Target, the ribbon-helix-helix CopG domain-containing protein from Thermoanaerobacteraceae: MRKQKQFWTVVSERTFQRLRELSEETGMTITKVMLWILFEQFDYSTEIRNDYTFTTAKGHKIVAKVTDEELEKLQDLAQKHLMSVSRLVRNILYTYFFKKSE

Starting binder, a 125-residue nanobody (VHH): EVQLVESGGGLVEAGGSLRLSCVASGLTFDIFSMAWFRQVPGQEREFVSHIRSVNDTTYYADSVKGRFTISRDNAKNAMYLQMNELKPDDTAVYYCAAGVSYGEPLTSSEQLRFWGQGTQVTVSS

This is the structural model for those sequences.
């Protein structure tokens, strides 16, 4: 018996546009790009930064279906960082696109 | 416009070595997983090797494992295939390809979004 779980986040316009650009370049959907960043691309040794420019009034909501294992990983990370899954994902994406250290 | 350009093919005696290169342009190279496929006329393209965009994790077809080494240099937008202990059965056109995957290696040609034109490798006995 297989269950599909979901989570959601709200991202800034800047972050959403970067997701759209990657979606076009890679051929993946915006949701798939987000999951790919979360589980394949993001370097979790990086300090996760808050998107200080984010407001819910101009945010873009993204809903993603995930496995139980994927959701559990996100929930564990969110607890470690003392924030909701939605806020954690927004901040990871912000950090990935705009604050990645090289 | 995305371009993948292979080089380094040629004629080599069995037991010899060749190094293939693939230089990419028109894409954000460091986010793409890169792969080598090969094709003998009349056959479908066959997976050879894959290197991921993150942490450079590598995958190889069983027929080449231990003899071939894939690598990448993101500063040069380049991928390489070092081919050692070449056999006549390695004779084929070798293709550079790029794609993204989620959690799985890019071992099927349908998973690759961009392809090069190919470089001929011929191994004589």
């Amino acid at each position: 018996m297989r269950k599909q779980k979901q989570f959601w986040t709200v991202v800034s316009e800047r972050t959403f546009q970067r997701l759209r650009e990657l979606s076009e370049e890679t051929g993946m959907t915006i949701t798939k790009v987000m999951l790919w960043i979360l589980f394949e691309q993001f370097d979790y040794s990086t300090e996760i930064r808050n998107d200080y420019t984010f407001t819910t009034a101009k945010g873009h909501k993204i809903v993603a279906k995930v496995t139980d294992e994927e959701l559990e990983k996100l929930q564990d990370l969110a607890q470690k960082h003392l924030m909701s899954v939605s806020r954690l994902v927004r901040n990871i994406l912000y950090t990935y696109f705009f604050k990645k250290s090289e | 416009e995305v371009q993948l350009v292979e080089s380094g093919g040629g004629l080599v005696e069995a037991g010899g070595s060749l190094r293939l290169s693939c230089v990419a342009s028109g894409l954000t190279f460091d986010i793409f997983s890169m792969a080598w496929f090969r094709q003998v006329p009349g056959q479908e393209r066959e997976f050879v090797s894959h290197i991921r965009s993150v942490n450079d994790t590598t995958y190889y077809a069983d027929s080449v494992k231990g003899r071939f080494t894939i690598s990448r240099d993101n500063a040069k937008n380049a991928m390489y295939l070092q081919m050692n202990e070449l056999k006549p059965d390695d004779t084929a056109v070798y293709y550079c390809a790029a794609g993204v995957s989620y959690g799985e290696p890019l071992t099927s040609s349908e998973q690759l979004r961009f392809w090069g034109q190919g470089t001929q490798v011929t191994v004589s006995s």

Residues are numbered sequentially along each chain, not by an antibody scheme. The target site is mostly helical, with Gly27 and Met28 in a loop. It combines hydrophobic side chains (Leu22, Met28, Leu35, Trp36, Phe39) with acidic ones (Glu24, Glu25, Glu40), along with Thr26, Lys32 and Gln41.

The binder's CDR1 lies against target Glu25, Thr26 and Trp36, and its CDR2 meets target Glu40 and Gln41. CDR3 spans the site from target Glu24 to Glu40 and also reaches Glu70. All structures and outcomes here are computed predictions, with nothing measured in a lab.

## Design 1: I31W/R52E

Adding I31W/R52E to the binder should make binding much weaker. In the starting design, binder Ile31 rests against target Trp36, and binder Arg52 forms a salt bridge with target Glu40. The variant cannot be placed reliably, so its contacts are unknown. A glutamate facing Glu40 would plausibly be repelled, and tryptophan may be too bulky at 31, but the two effects cannot be separated. The starting sequence remains the working design.

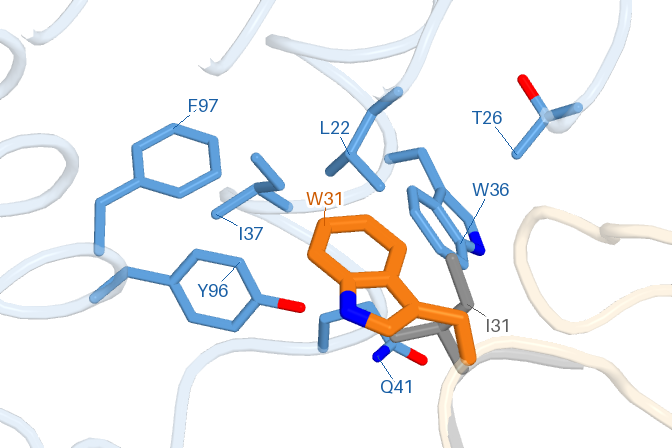
I31W laid onto the earlier pose, with the old side chain gray, the new one orange and target residues, including Thr26, Trp36 and Gln41, blue. In every panel, a dashed line is a polar contact in that particular model; some don't hold up in repeat predictions, and the text doesn't count them.

## Design 2: V54T/Y102Q

Within the binder, the V54T/Y102Q change is predicted to decrease affinity sharply. Binder Val54 originally touches target Gln41. Binder Tyr102 lies against target Lys32, Leu35, Trp36, Phe39, Glu40 and Glu70, hydrogen bonding to the last. No dependable complex emerges for the variant. Glutamine cannot supply a broad aromatic face, which is a likely cost, though the more polar Thr54 may contribute. Neither swap is kept.

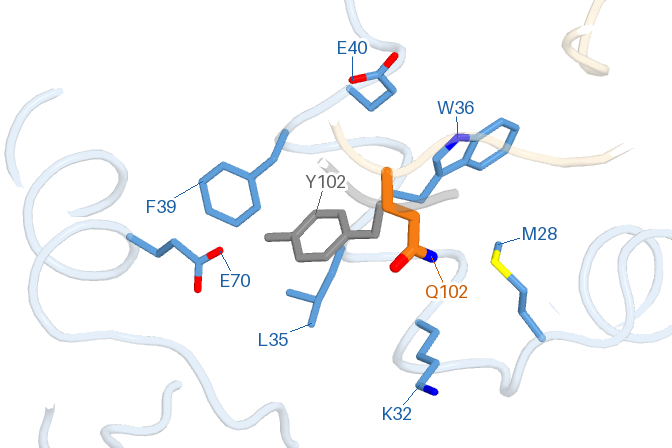
Y102Q with target residues including Lys32, Leu35, Trp36, Phe39 and Glu70.

## Design 3: R52K/S53N

Applied to the working design, R52K/S53N is predicted to favor binding. Binder Asn53 hydrogen bonds to target Gln41, as serine did, while binder Lys52 has no consistent partner in place of arginine's salt bridge to target Glu40. Binder Tyr102 also loses its packing against target Glu70, though their hydrogen bond stays. These contacts do not explain the gain. Both swaps enter the working design.

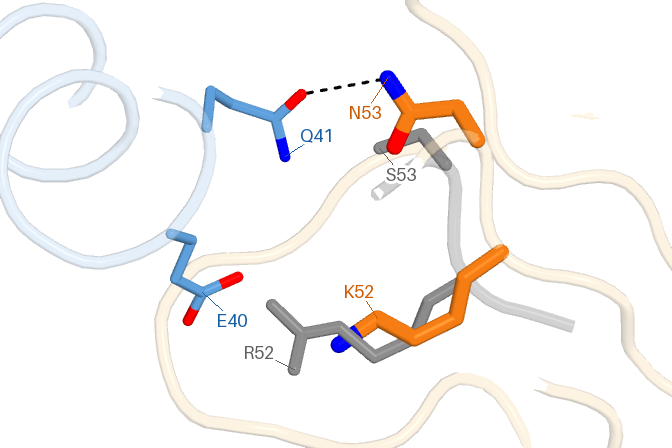
R52K/S53N beside target Glu40 and Gln41.

## Design 4: N53Y/Y102F

Adding N53Y/Y102F should weaken binding greatly. The swaps remove the binder's Asn53 amide, at the position that bonds to target Gln41, and its Tyr102 hydroxyl, at the position that bonds to target Glu70. The variant's placement is too uncertain to read. A large ring may fit poorly at 53, but this pair alone cannot show which swap is responsible. The working design is unchanged.

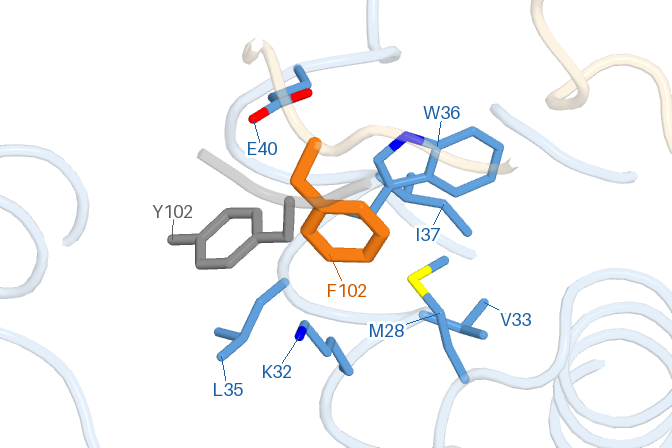
Y102F laid onto the earlier pose, near target Lys32, Leu35, Trp36 and Glu40.

## Design 5: Y102N/G103R

The Y102N/G103R change is expected to lower the binder's affinity steeply. In the working design, binder Tyr102 covers the patch around target Leu35 and Trp36, and the backbone of binder Gly103 hydrogen bonds to target Glu40. The variant has no trustworthy bound structure. Asparagine is probably too small and polar for that patch, and arginine may prevent a loop shape that glycine allows. Both swaps are dropped.

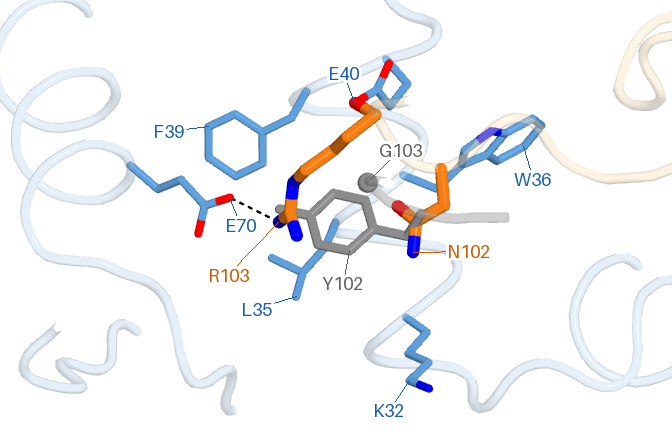
Y102N/G103R with target Lys32, Leu35, Trp36, Phe39, Glu40 and Glu70.

## Design 6: N53S/S101A

Applied to the working design, N53S/S101A is computed to disfavor binding. Binder residue 53 returns to serine and still bonds to target Gln41. Binder Ser101 only grazes target Trp36 and Glu40, whereas Ala101 makes a backbone hydrogen bond to Trp36, against which binder Ile31 now settles too. The added contacts do not account for the decline, and the working design keeps Asn53 and Ser101.

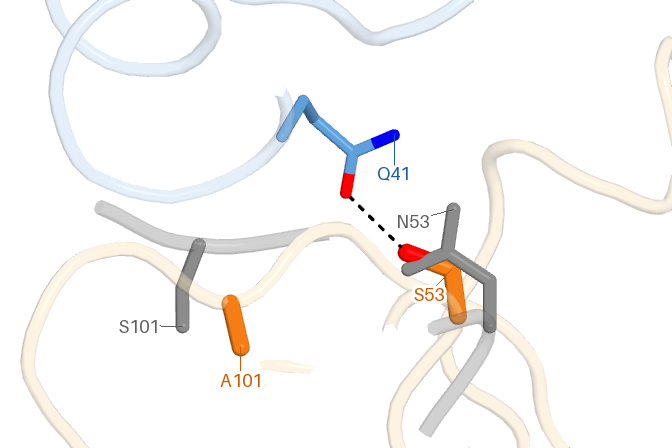
N53S/S101A, with target Gln41 drawn.

## Design 7: V100M/R113G

With V100M/R113G added, binding should be much weaker. Binder Val100 sits against target Thr26, Met28 and Trp36. Binder Arg113 hydrogen bonds to the backbone of target Glu24 and Glu25 and lies along Thr26 and Gly27. The new complex is unresolved, but glycine has no side chain to make those bonds, and methionine may be too long for valine's space. Neither is carried forward.

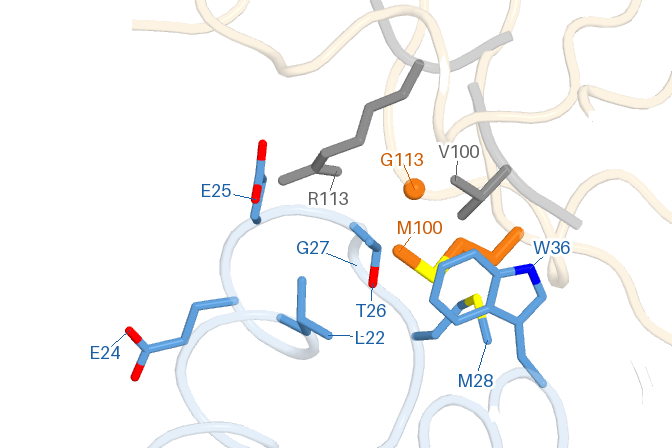
V100M/R113G with target residues including Glu24, Glu25, Thr26, Met28 and Trp36.

## Design 8: V54Y/F114N

Within the binder, V54Y/F114N causes a large drop in predicted affinity. Both positions are marginal in the working design: Val54 brushes target Glu40 and Gln41, and Phe114 brushes target Glu25. Such light contacts do not explain the size of the loss, and the variant cannot be positioned with confidence. Tyrosine might crowd the interface edge, or Phe114 might support the shape of CDR3. The pair is set aside.

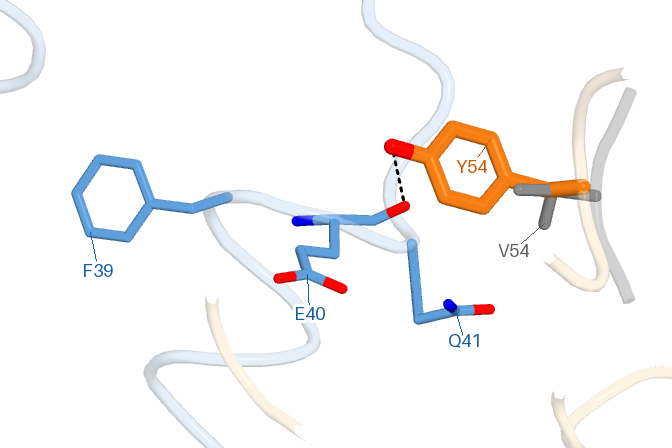
V54Y near target Phe39, Glu40 and Gln41.

## Design 9: N53D/G103R

Applied to the working design, N53D/G103R is expected to disfavor binding strongly. Before the swaps, binder Asn53 bonds to target Gln41 and the binder's Gly103 backbone to target Glu40; afterward, no reliable arrangement is found. Aspartate would bring negative charge close to Glu40. G103R has now appeared in two heavy losses, though never alone, so its share is uncertain. The working design stands.

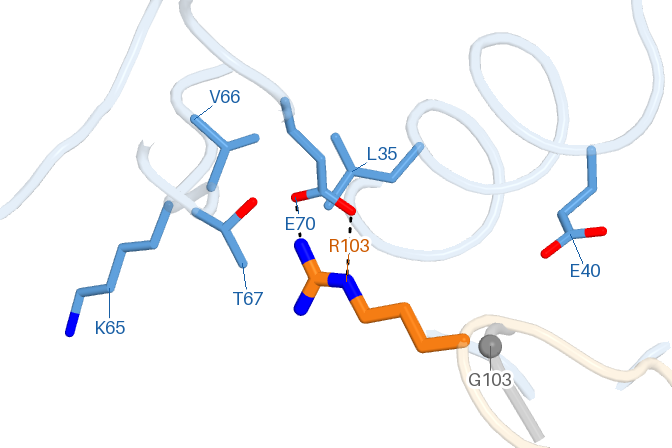
G103R with target residues including Leu35, Glu40, Lys65 and Glu70.

## Design 10: I31M/V100I

Adding I31M/V100I to the binder should make binding far weaker. Binder Ile31 lightly touches target Leu22, Glu25, Thr26 and Trp36, while binder Val100 fits against target Thr26, Met28 and Trp36. Both swaps preserve hydrophobicity, yet the variant has no well-defined placement. Shape may therefore matter at one or both positions around Trp36. Both swaps are discarded.

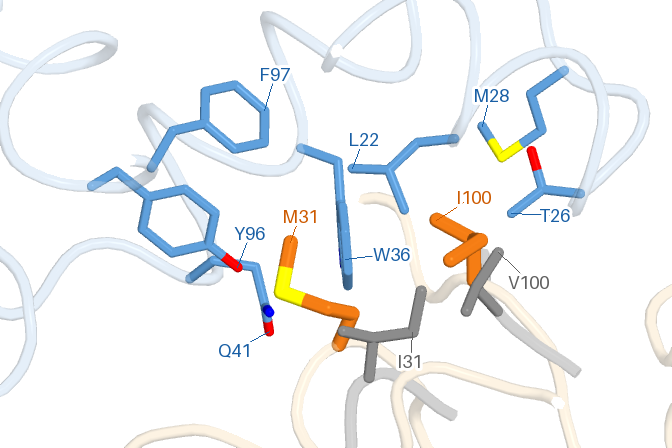
I31M/V100I with target residues including Leu22, Thr26, Met28 and Trp36.

## Design 11: S33D/Y102F

Within the binder, the S33D/Y102F change increases predicted affinity. Binder residue 33 has no lasting contact with the target as either serine or aspartate. Binder Phe102 keeps a ring against target Lys32, Leu35, Trp36 and Glu40, while giving up the Phe39 contact and the hydrogen bond to Glu70. The hydroxyl thus appears dispensable, which casts suspicion on N53Y in design 4. Either swap could supply the gain, and both join the working design.

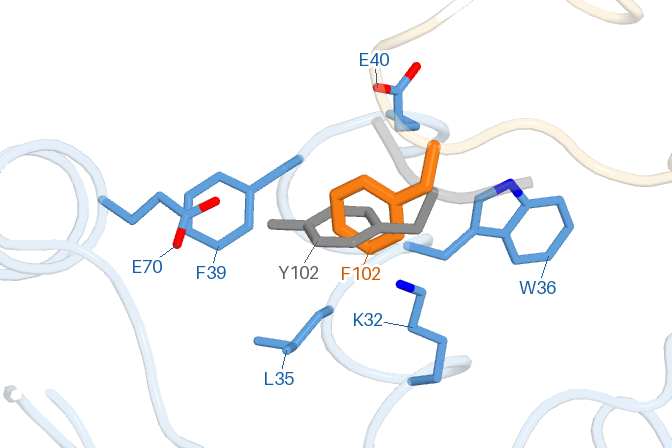
Y102F with target Lys32, Leu35, Trp36, Phe39, Glu40 and Glu70.

## Design 12: F32H/F102H

Applied to the working design, F32H/F102H heavily disfavors modelled binding. Binder residue 32 keeps its contact with target Glu25 but loses Thr26. Binder residue 102 keeps target Lys32 and Trp36 but loses Leu35 and Glu40. Histidine is smaller and more polar than phenylalanine and seems to cover these surfaces less well.

Binder Ile31 gains contact with target Trp36, but interactions that the working design shows by this stage disappear: a salt bridge from binder Lys52 to target Glu40, and a backbone hydrogen bond from binder Ser101 to target Trp36. Both phenylalanines stay.

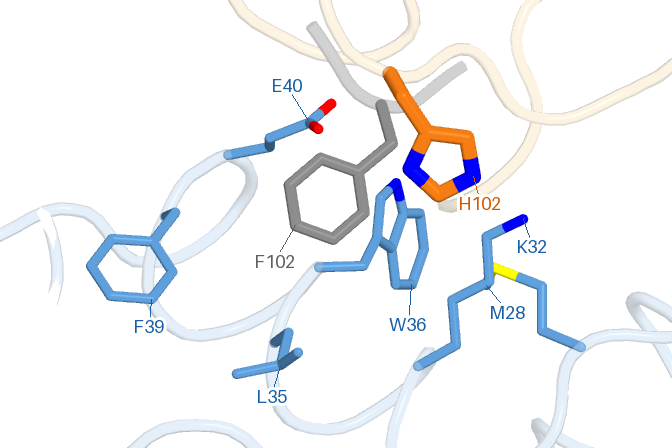
F102H with target Met28, Lys32, Leu35, Trp36, Phe39 and Glu40.

## Design 13: V54L/D56G

Adding V54L/D56G should make binding tighter. Binder Val54 only skims target Glu40 and Gln41, whereas the longer Leu54 rests against Gln41. Binder residue 56 makes no regular contact before or after. Leucine's reach is a plausible reason for the gain, although removing a negative charge or loosening CDR2 with glycine could also help. Both swaps are carried into the working design.

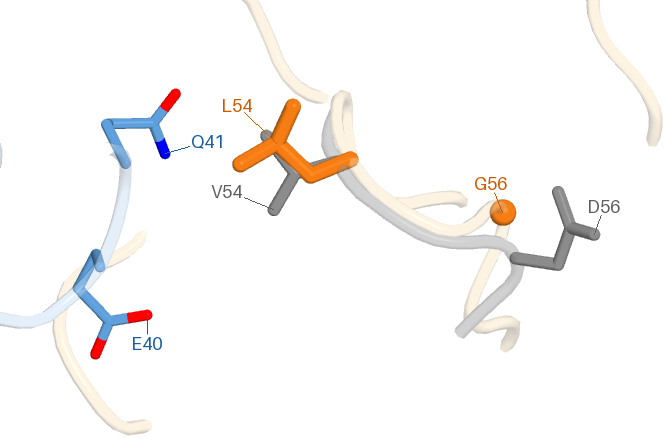
V54L/D56G with target Glu40 and Gln41.

## Design 14: T57S/S101M

The T57S/S101M change is predicted to leave the binder's affinity about the same. Binder residue 57 has no stable target partner in either form. Binder Met101 just reaches target Glu40 and lacks serine's backbone hydrogen bond to target Trp36, and the bond from binder Gly103 to target Glu40 also goes. The contacts do not explain why this costs so little, though those bonds may simply be dispensable. The working design is retained.

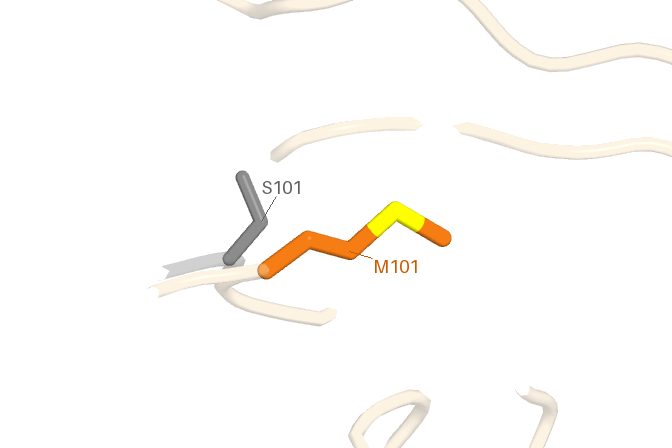
S101M, with no target residue close enough to be drawn.

## Design 15: T28I/F102L

Applied to the working design, T28I/F102L is predicted to disfavor binding severely. Binder Ile28 keeps the backbone hydrogen bond to target Glu25 but replaces threonine's side-chain bond with simple packing. Binder Leu102 reaches target Lys32 and Trp36 but misses Leu35 and Glu40, as histidine did. Binder Ile31 again gains contact with target Trp36, while binder Ser101 loses its bond to it. Hydrophobicity alone may be insufficient at 102, though the lost Thr28 hydroxyl could matter too. Neither swap is adopted.

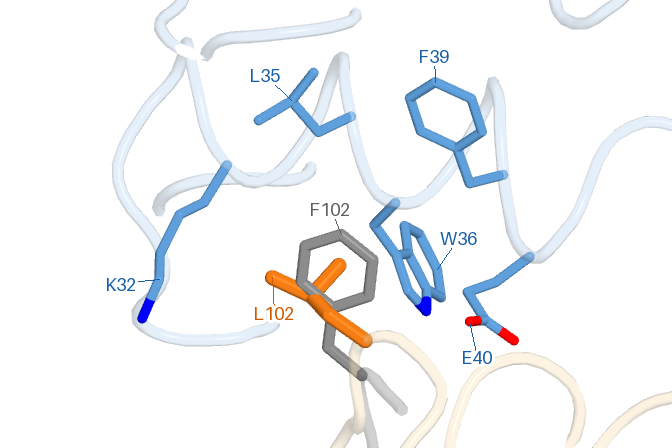
F102L with target Lys32, Leu35, Trp36, Phe39 and Glu40.

## Design 16: N53H/R113K

Adding N53H/R113K to the binder should leave binding much weaker. Binder Asn53 bonds to target Gln41, and binder Arg113 bonds to the backbone of target Glu24 and Glu25 while lying across Glu25, Thr26 and Gly27. The variant yields no credible complex. Lysine keeps the charge but lacks arginine's flat array of hydrogen bond donors, and histidine may not match asparagine's geometry. The working design does not change.

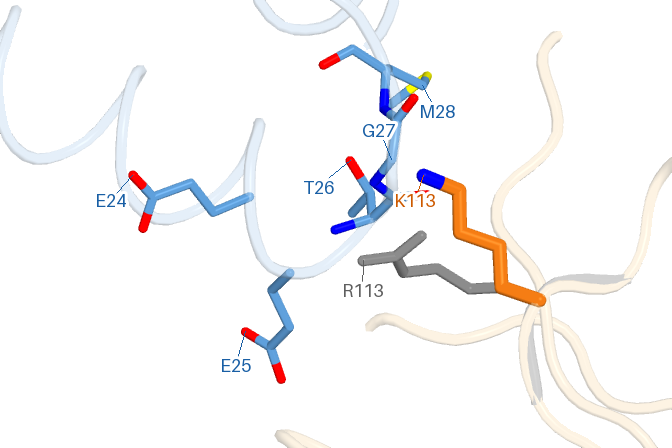
R113K laid onto the earlier pose, beside target Glu24, Glu25, Thr26, Gly27 and Met28.

## The binder and its site

The best design overall is design 13, carrying S33D/R52K/S53N/V54L/D56G/Y102F: EVQLVESGGGLVEAGGSLRLSCVASGLTFDIFDMAWFRQVPGQEREFVSHIKNLNGTTYYADSVKGRFTISRDNAKNAMYLQMNELKPDDTAVYYCAAGVSFGEPLTSSEQLRFWGQGTQVTVSS

Its predicted binding is far better than that of the starting nanobody, and its interface is modelled with moderate confidence.

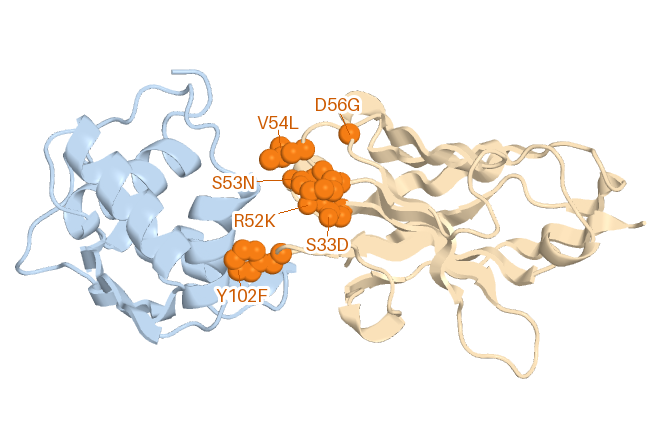
The whole final complex, with the target pale blue, the binder pale orange and the side chains that differ from the start as orange spheres.

Because swaps always come in pairs here, preferences at single positions are inferences. In CDR3, the predictions favor a phenyl ring at binder 102, spread over target Lys32, Leu35, Trp36 and Glu40. Phenylalanine or tyrosine serves, whereas every design with glutamine, asparagine, histidine or leucine there fares far worse. They also favor a compact valine at binder 100 against target Thr26, Met28 and Trp36, glycine at binder 103, and arginine at binder 113 to engage the backbone of target Glu24 and Glu25. Binder 101 appears more tolerant, at least of methionine.

In CDR1, the favored binder has a hydrogen-bonding Thr28 and an aromatic Phe32 against target Glu25. In CDR2, it has a positive charge at 52 facing target Glu40, with a small amide at 53 and leucine at 54 meeting target Gln41. The predictions argue against acidic residues at binder 52 or 53, rings at 53 or 54, arginine at 103, and longer or bulkier side chains at 31 and 100.